A minibinder against a Bacillus DUF3168 domain-containing protein

The starting design is a 70-residue minibinder that lies against the strands of its target, a DUF3168 domain-containing protein from Bacillus. All structures and changes in binding described here are predictions of a computational model, not experimental observations.

Target sequence, possibly one domain of the protein: MNFEAKTELTKALTSDEPLKSLVTGGFHNRYSNDVTKYPRVIITEIQNKDEGFYDNKSQGSALRFQLSIFCNTQTVSNETKIAKQIDNVMKNIEYTCYDSQDLFEEDNEIYHKAMRYRKSIFN

Starting binder: MSKRRVRMTLNSGEQATVERVERDGRVTLTLVSSAGSAPIDVDDPEYDDIRMLPLEVVEAALEEARRRAQ

Folding the sequences together gives this model.
Amino acid sequence: MNFEAKTELTKALTSDEPLKSLVTGGFHNRYSNDVTKYPRVIITEIQNKDEGFYDNKSQGSALRFQLSIFCNTQTVSNETKIAKQIDNVMKNIEYTCYDSQDLFEEDNEIYHKAMRYRKSIFN
Amino acid sequence: MSKRRVRMTLNSGEQATVERVERDGRVTLTLVSSAGSAPIDVDDPEYDDIRMLPLEVVEAALEEARRRAQ
């Protein structure tokens, strides 16, 4: 496992001024029931495991993250612009987008773009 | 009991809905489409969160729903 990956990824996203100005609801690590500010981004680590074994010792880590853009009806027009800027930041830190999903949460009329990124790193 | 519906756009552009029902601490996921419905069987508790479901799991459930409707 790599224990610094999430912190480094979060710092890259939160320090990008164009992205920060677009994501007025901020960056978070947990879904919250009392969130009312949009657009917001949730950063979720979905995989962090050893890989590249040599002589029963890991040579690196396989990392996967989901970056979720949440917009309400008033902010969804900015969703694509946010997604493009996230992708720009993620490419600069050598993550590859391998999946993307558009979801609509009907109960609260929340638009969710889930962007999934992977990176293999040498420890 | 709680029930939650999330509409998804698949790679084909096709729309599908996942219904999540939580009852007595147990979660059931069902794919619902115009062609029919099928359960989404997840062994991993992280996949109980429909926002984290892999797209291939959703697409497989849609194909199963189509098979059941034929």

The binder's first strand pairs with a target strand, backbone to backbone, joining binder Arg7 to target Phe104 and binder Thr9 to target Asp102. Binder Val6 and Met8 rest on target Leu103, while binder Arg4 forms a salt bridge to target Glu105, and binder Arg5 and Arg7 to target Glu106. A second patch, from binder Arg51 in a loop to Leu55 in the helix, covers target residues including Tyr31, Gln66, Asp99 and Arg116.

1. With M8V and M52L, computed binding goes up sharply. In the first strand, Val8 keeps methionine's contact with target Leu103 and adds Gln101. In the loop, Met52 lies against target Thr44, Ile46 and Gln66, whereas Leu52 only grazes Gln66 and Arg116. Valine's preference for strands may help, but the contacts hardly explain so large a gain. This mutant becomes the current lead.

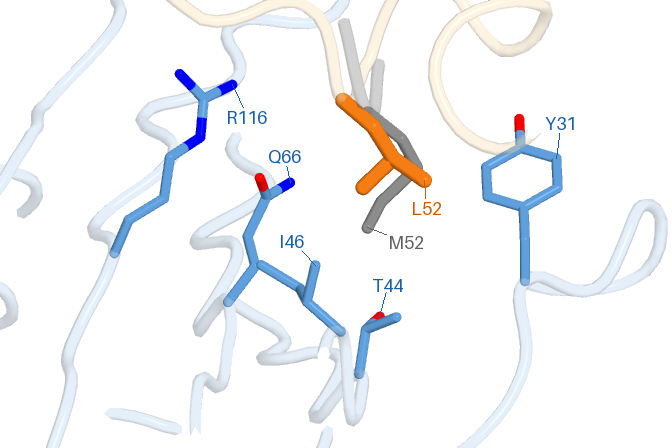
M52L near target Thr44, Ile46, Gln66 and Arg116, with the old side chain gray, the new one orange and target residues blue. The close-ups each come from a single predicted structure, whose polar contacts are dashed; the text follows the consensus of the predictions, so the two can differ.

2. The combination V6W, R51L and L52Q is strongly disfavored by the calculation. No reliable binding arrangement emerges. In the current lead, loop residue Arg51 lies against target Tyr31 and His112, and leucine may be a poor substitute beside these rings. The bulk of tryptophan over target Leu103, or a polar glutamine at binder position 52, could also contribute.

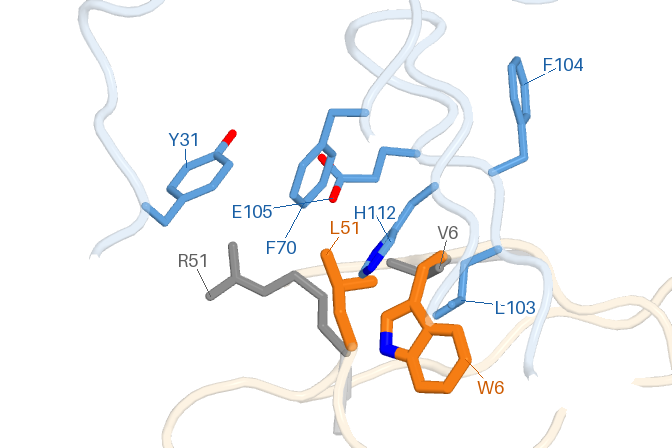
R51L and V6W, laid onto the current lead's pose, near target Tyr31, Leu103 and His112.

3. L52F, P54S and L55Y give much lower predicted affinity. The mutant cannot be placed with confidence. These replacements cluster where the binder's loop enters its helix, facing target Asp99, Gln101 and Arg116. Aromatic rings may crowd this junction, and losing proline may loosen it.

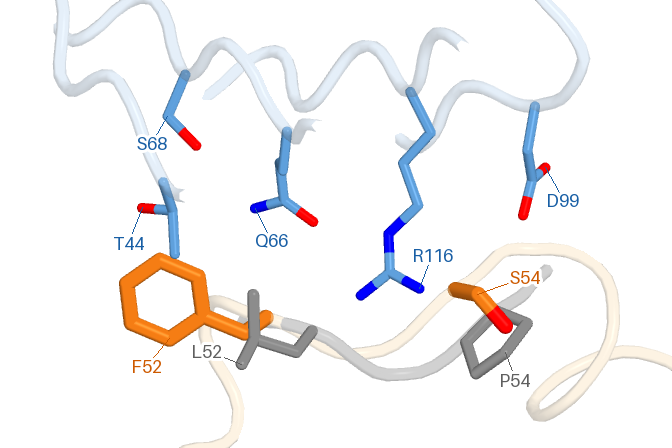
L52F and P54S with target Thr44, Gln66, Asp99 and Arg116.

4. After R7E and Y47L, computed binding goes down. Glu7 preserves the strand pairing but loses arginine's packing against target Phe104, and the salt bridge to target Glu106 becomes a meeting of like charges. Repulsion is a plausible cause, although binder loop position 47 also loses its light contact with target Arg64.

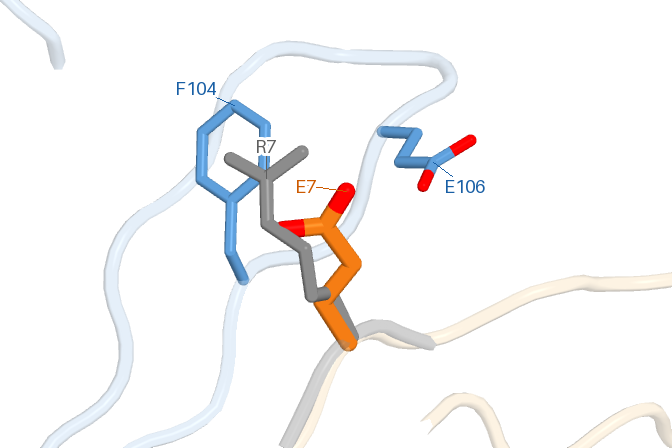
R7E beside target Phe104 and Glu106.

5. The mutant carrying R5K and L55F is inferior by the score. Strand residue Arg5 only brushes target Glu106 in the current lead, and lysine stays similarly peripheral. In the helix, Leu55 touches target Gln101 and hydrogen-bonds through its backbone to target Asp99. Phe55 leans on both but lacks that bond, suggesting that a ring is a poor exchange beside a carboxylate.

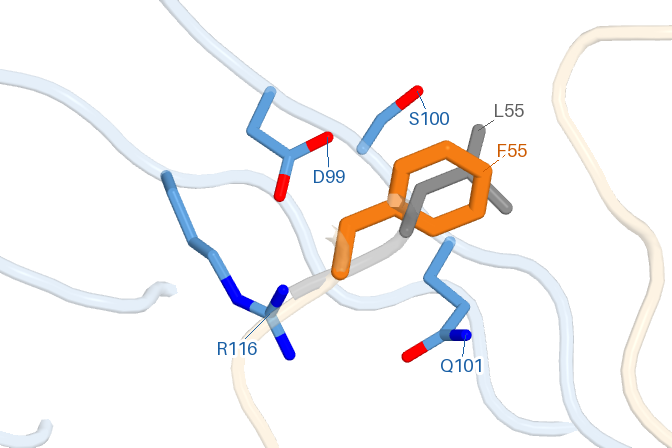
L55F with target Asp99, Ser100, Gln101 and Arg116.

6. The pair R4K and L55S is favored by the calculation. Ser55 gives up leucine's packing against target Gln101, but keeps the backbone bond to target Asp99 and adds one from its hydroxyl. Loop residue Lys4 merely skims target Glu105, where arginine makes a salt bridge. Serine's fit to the carboxylate seems the likelier benefit, though it is not tested alone. Both replacements enter the current lead.

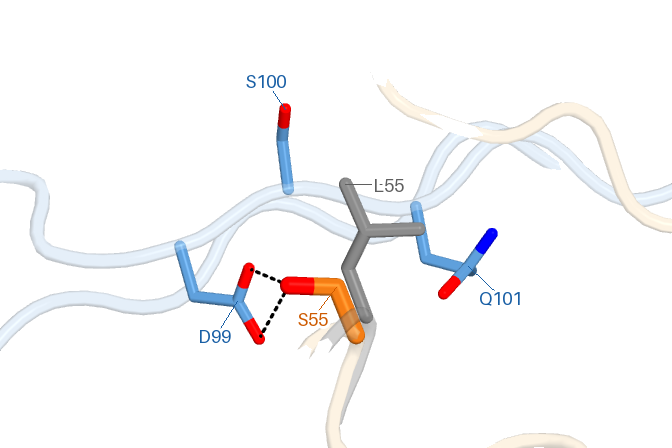
L55S with target Asp99, Ser100 and Gln101.

7. With N11P and E63A, predicted affinity is far lower. The model finds no dependable placement. In the current lead, loop residue Asn11 lightly touches target Ser100, and helix residue Glu63 has no lasting partner, so lost contacts explain little. Proline may distort the turn after the pairing strand.

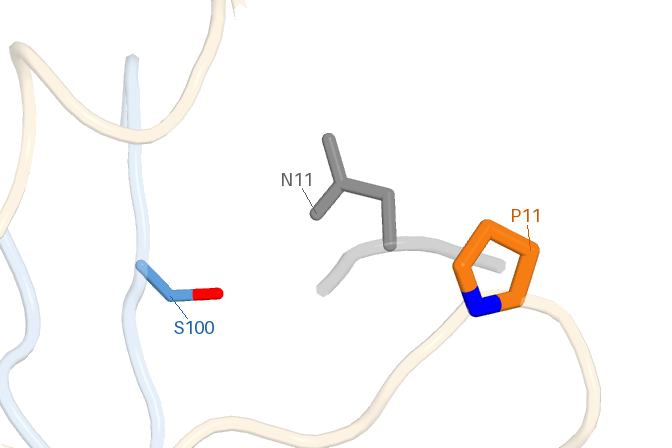
N11P, superimposed on the current lead's pose, near target Ser100.

8. V8A and R51I send computed binding down. Ala8 scarcely reaches target Leu103, on which valine rests. Ile51 retains target His112 and the backbone bond to Gln66, and picks up Leu103, but forfeits arginine's contact with target Tyr31, backbone bond to Arg116 and salt bridge to Glu105. Both side chains may be too short for their sites, and isoleucine supplies no charge.

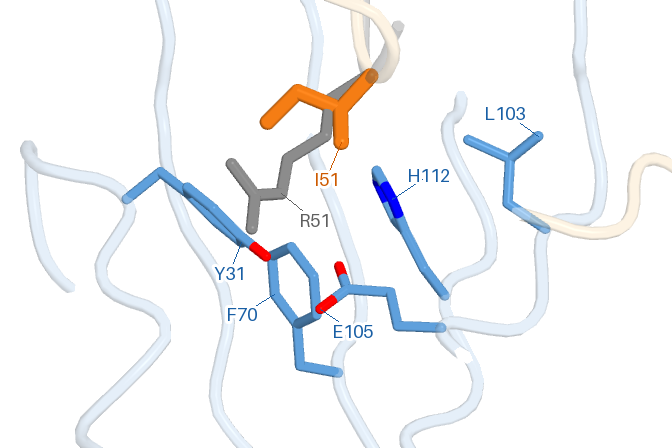
R51I among target Tyr31, Leu103, Glu105 and His112.

9. Combining V8Y with S55L gives a mutant that is inferior by the score. Tyr8 covers target Gln101 as well as Leu103, while Leu55 trades serine's hydrogen bonds to target Asp99 for packing against Gln101. New contacts from binder Arg7 and Thr17 to target Glu106, and from binder Arg51 to target Glu105, do not compensate. The result is consistent with a useful role for Ser55.

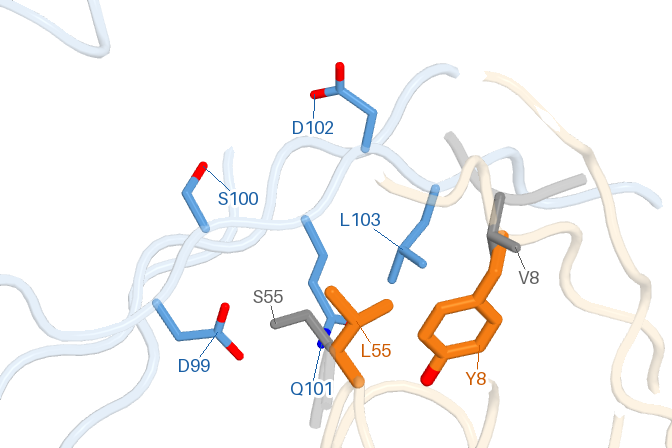
S55L and V8Y along target Asp99, Gln101 and Leu103.

10. E46G together with L53F is heavily disfavored by the calculation. The bound arrangement becomes uncertain. In the current lead's loop, Glu46 has no persistent target contact, and the backbone of Leu53 bonds to target Arg116. A bulky ring or a flexible glycine could unsettle the loop that presents this bond.

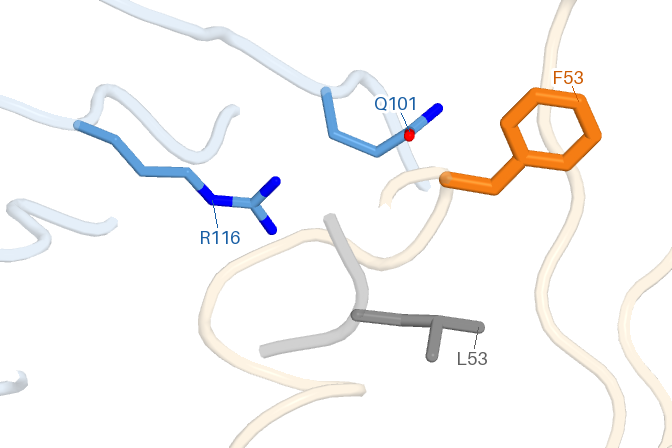
L53F, overlaid on the current lead's pose, near target Gln101 and Arg116.

11. For D48E and S55G, predicted affinity is lower. Binder loop position 48 makes no regular target contact with either acid. Gly55 bonds through its backbone to target Asp99 and Gln101, but has no hydroxyl to offer Asp99. That loss, or glycine's flexibility at the start of the helix, may account for the decline.

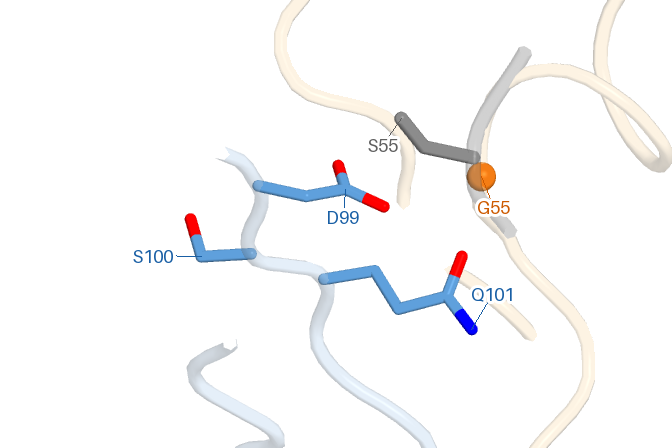
S55G beside target Asp99, Ser100 and Gln101.

12. With R5Y, L52Q and S55N, computed binding goes down steeply. Binder Tyr5 and Gln52 make only glancing contacts, like their predecessors. Asn55 keeps the bonds to target Asp99 and adds others to target Gln101 and the Ser100 backbone, while binder Leu53 gains a backbone bond to Gln101. These contacts leave the drop unexplained, and show that extra hydrogen bonds need not improve a prediction.

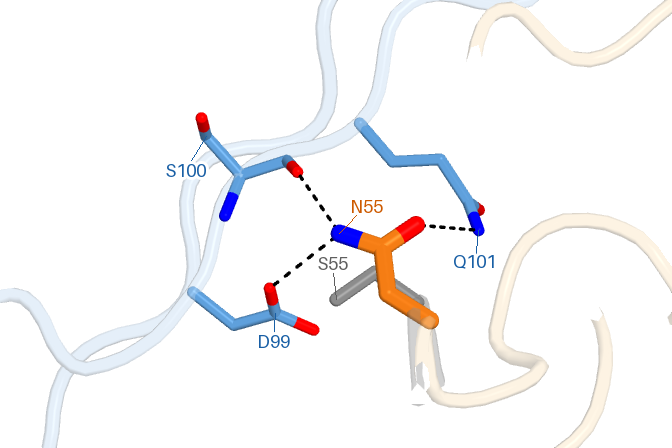
S55N with target Asp99, Ser100 and Gln101.

13. The V6W and L53D mutant is far inferior by the score. Trp6 spreads from target Leu103 onto Phe104 and Glu105, and binder Lys4 gains a salt bridge to Glu105. In the other patch, however, Asp53 loses the backbone bond to target Arg116, and binder Ser55 its backbone bond to target Asp99. The new charge may disturb the loop, or tryptophan may shift how the binder sits.

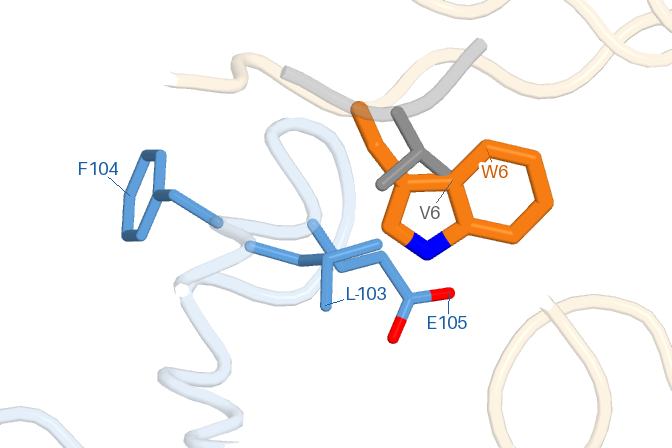
V6W over target Leu103, Phe104 and Glu105.

14. R7I, I50E and L52I leave predicted affinity much lower. Ile7 keeps its pairing and packing with target Phe104, but meets target Glu106 with hydrocarbon instead of a salt bridge. In the loop, Glu50 brings a charge to the edge of nonpolar target Leu103, and Ile52 settles against target Gln66. The mismatches at binder positions 7 and 50 are both plausible causes.

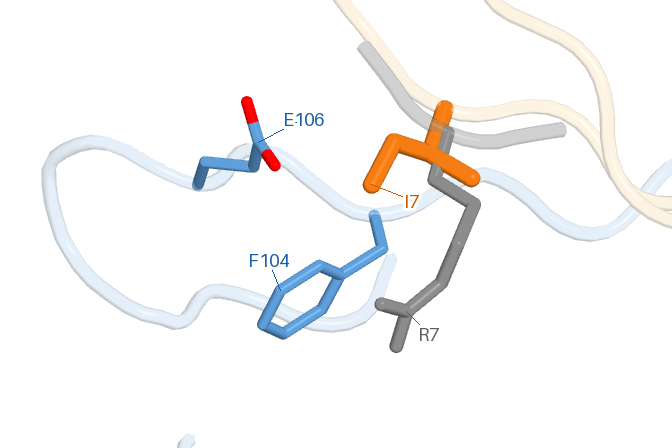
R7I next to target Phe104 and Glu106.

15. The set V6Y, R7L and P54K is disfavored by the calculation. Tyr6 extends from target Leu103 to Glu105, and binder Leu52 gains a backbone bond to target Arg116. Leu7, however, loses the salt bridge to target Glu106, and Lys54 puts a positive charge near target Arg64. Poorer charge matching probably outweighs the added contacts.

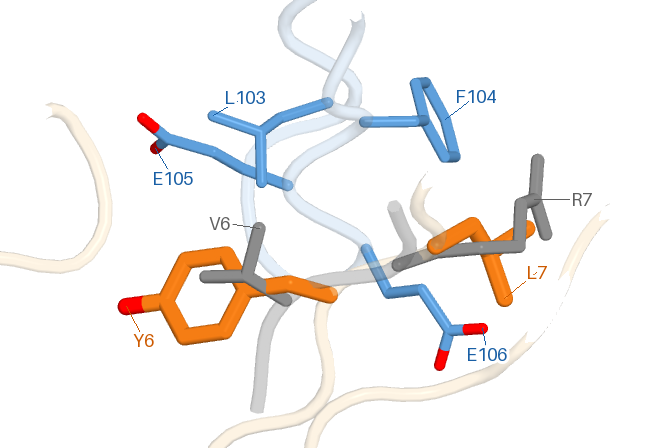
R7L and V6Y along target Leu103, Phe104, Glu105 and Glu106.

16. Following N11I and L52F, computed binding goes down greatly. No trustworthy complex is predicted. Both original side chains touch the target only lightly, binder Asn11 at target Ser100 and binder Leu52 at target Thr44, Gln66 and Arg116. Phe52 also appears in mutant 3, hinting at too little room for a ring, but mutant 7 likewise casts suspicion on the loss of Asn11.

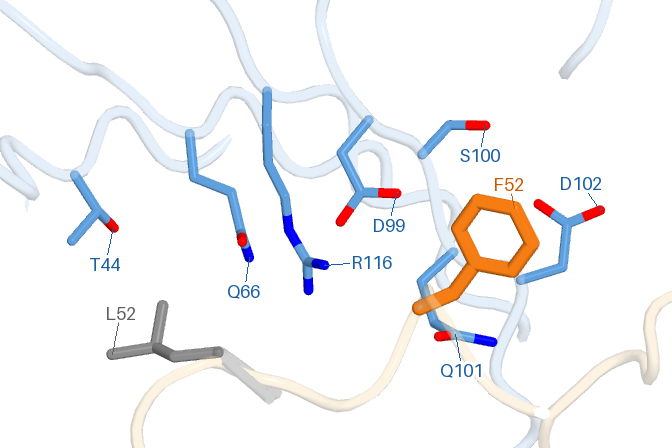
L52F, laid onto the current lead's pose, near target Thr44, Gln66, Gln101 and Arg116.

17. With V32S, S34P and S37E, predicted affinity is higher. These positions, in the binder's third and fourth strands and the loop between them, make no sustained target contact before or after. Elsewhere, binder Glu46 gains a salt bridge to target Arg64. The benefit is presumably indirect, perhaps through the binder's own fold, and cannot be assigned to one replacement. All three are kept.

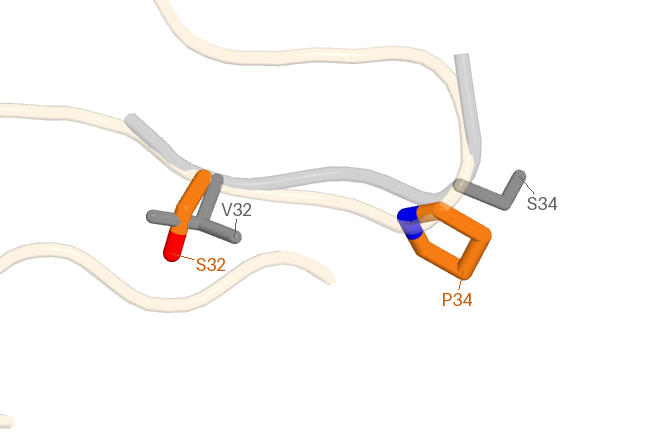
V32S and S34P, with no target residue near enough to be drawn.

Mutant 17 is the best design overall, far superior to the start by the score, and its interface is predicted with confidence. It carries R4K, M8V, V32S, S34P, S37E, M52L and L55S.

Final binder: MSKKRVRVTLNSGEQATVERVERDGRVTLTLSSPAGEAPIDVDDPEYDDIRLLPSEVVEAALEEARRRAQ

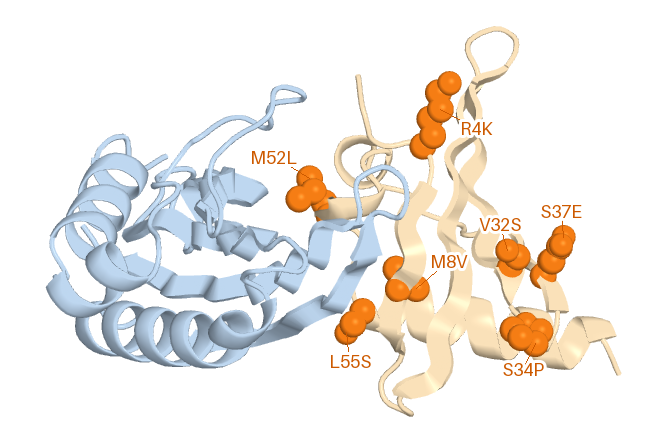
The whole final complex, with the target pale blue, the binder pale orange and side chains that differ from the start as orange spheres.

The predictions favor a binder strand that pairs with target Asp102 and Phe104, with compact valines at positions 6 and 8 over target Leu103 and arginine at 7 reaching target Glu106. In the second patch, they favor arginine at 51 against target Tyr31, His112 and Glu105, leucines at 52 and 53 beside target Gln66 and Arg116, and a small hydrogen-bonding serine at 55 for target Asp99. Salt bridges from binder Lys3 to target Glu105 and Asp107, and from binder Glu46 to target Arg64, complete the modelled interface.

Because replacements always come in groups, what to avoid is an inference: aromatic rings at binder positions 6, 8, 52, 53 and 55, loss of Arg7, Asn11 or Arg51, and like charges facing target Glu106 or Arg64.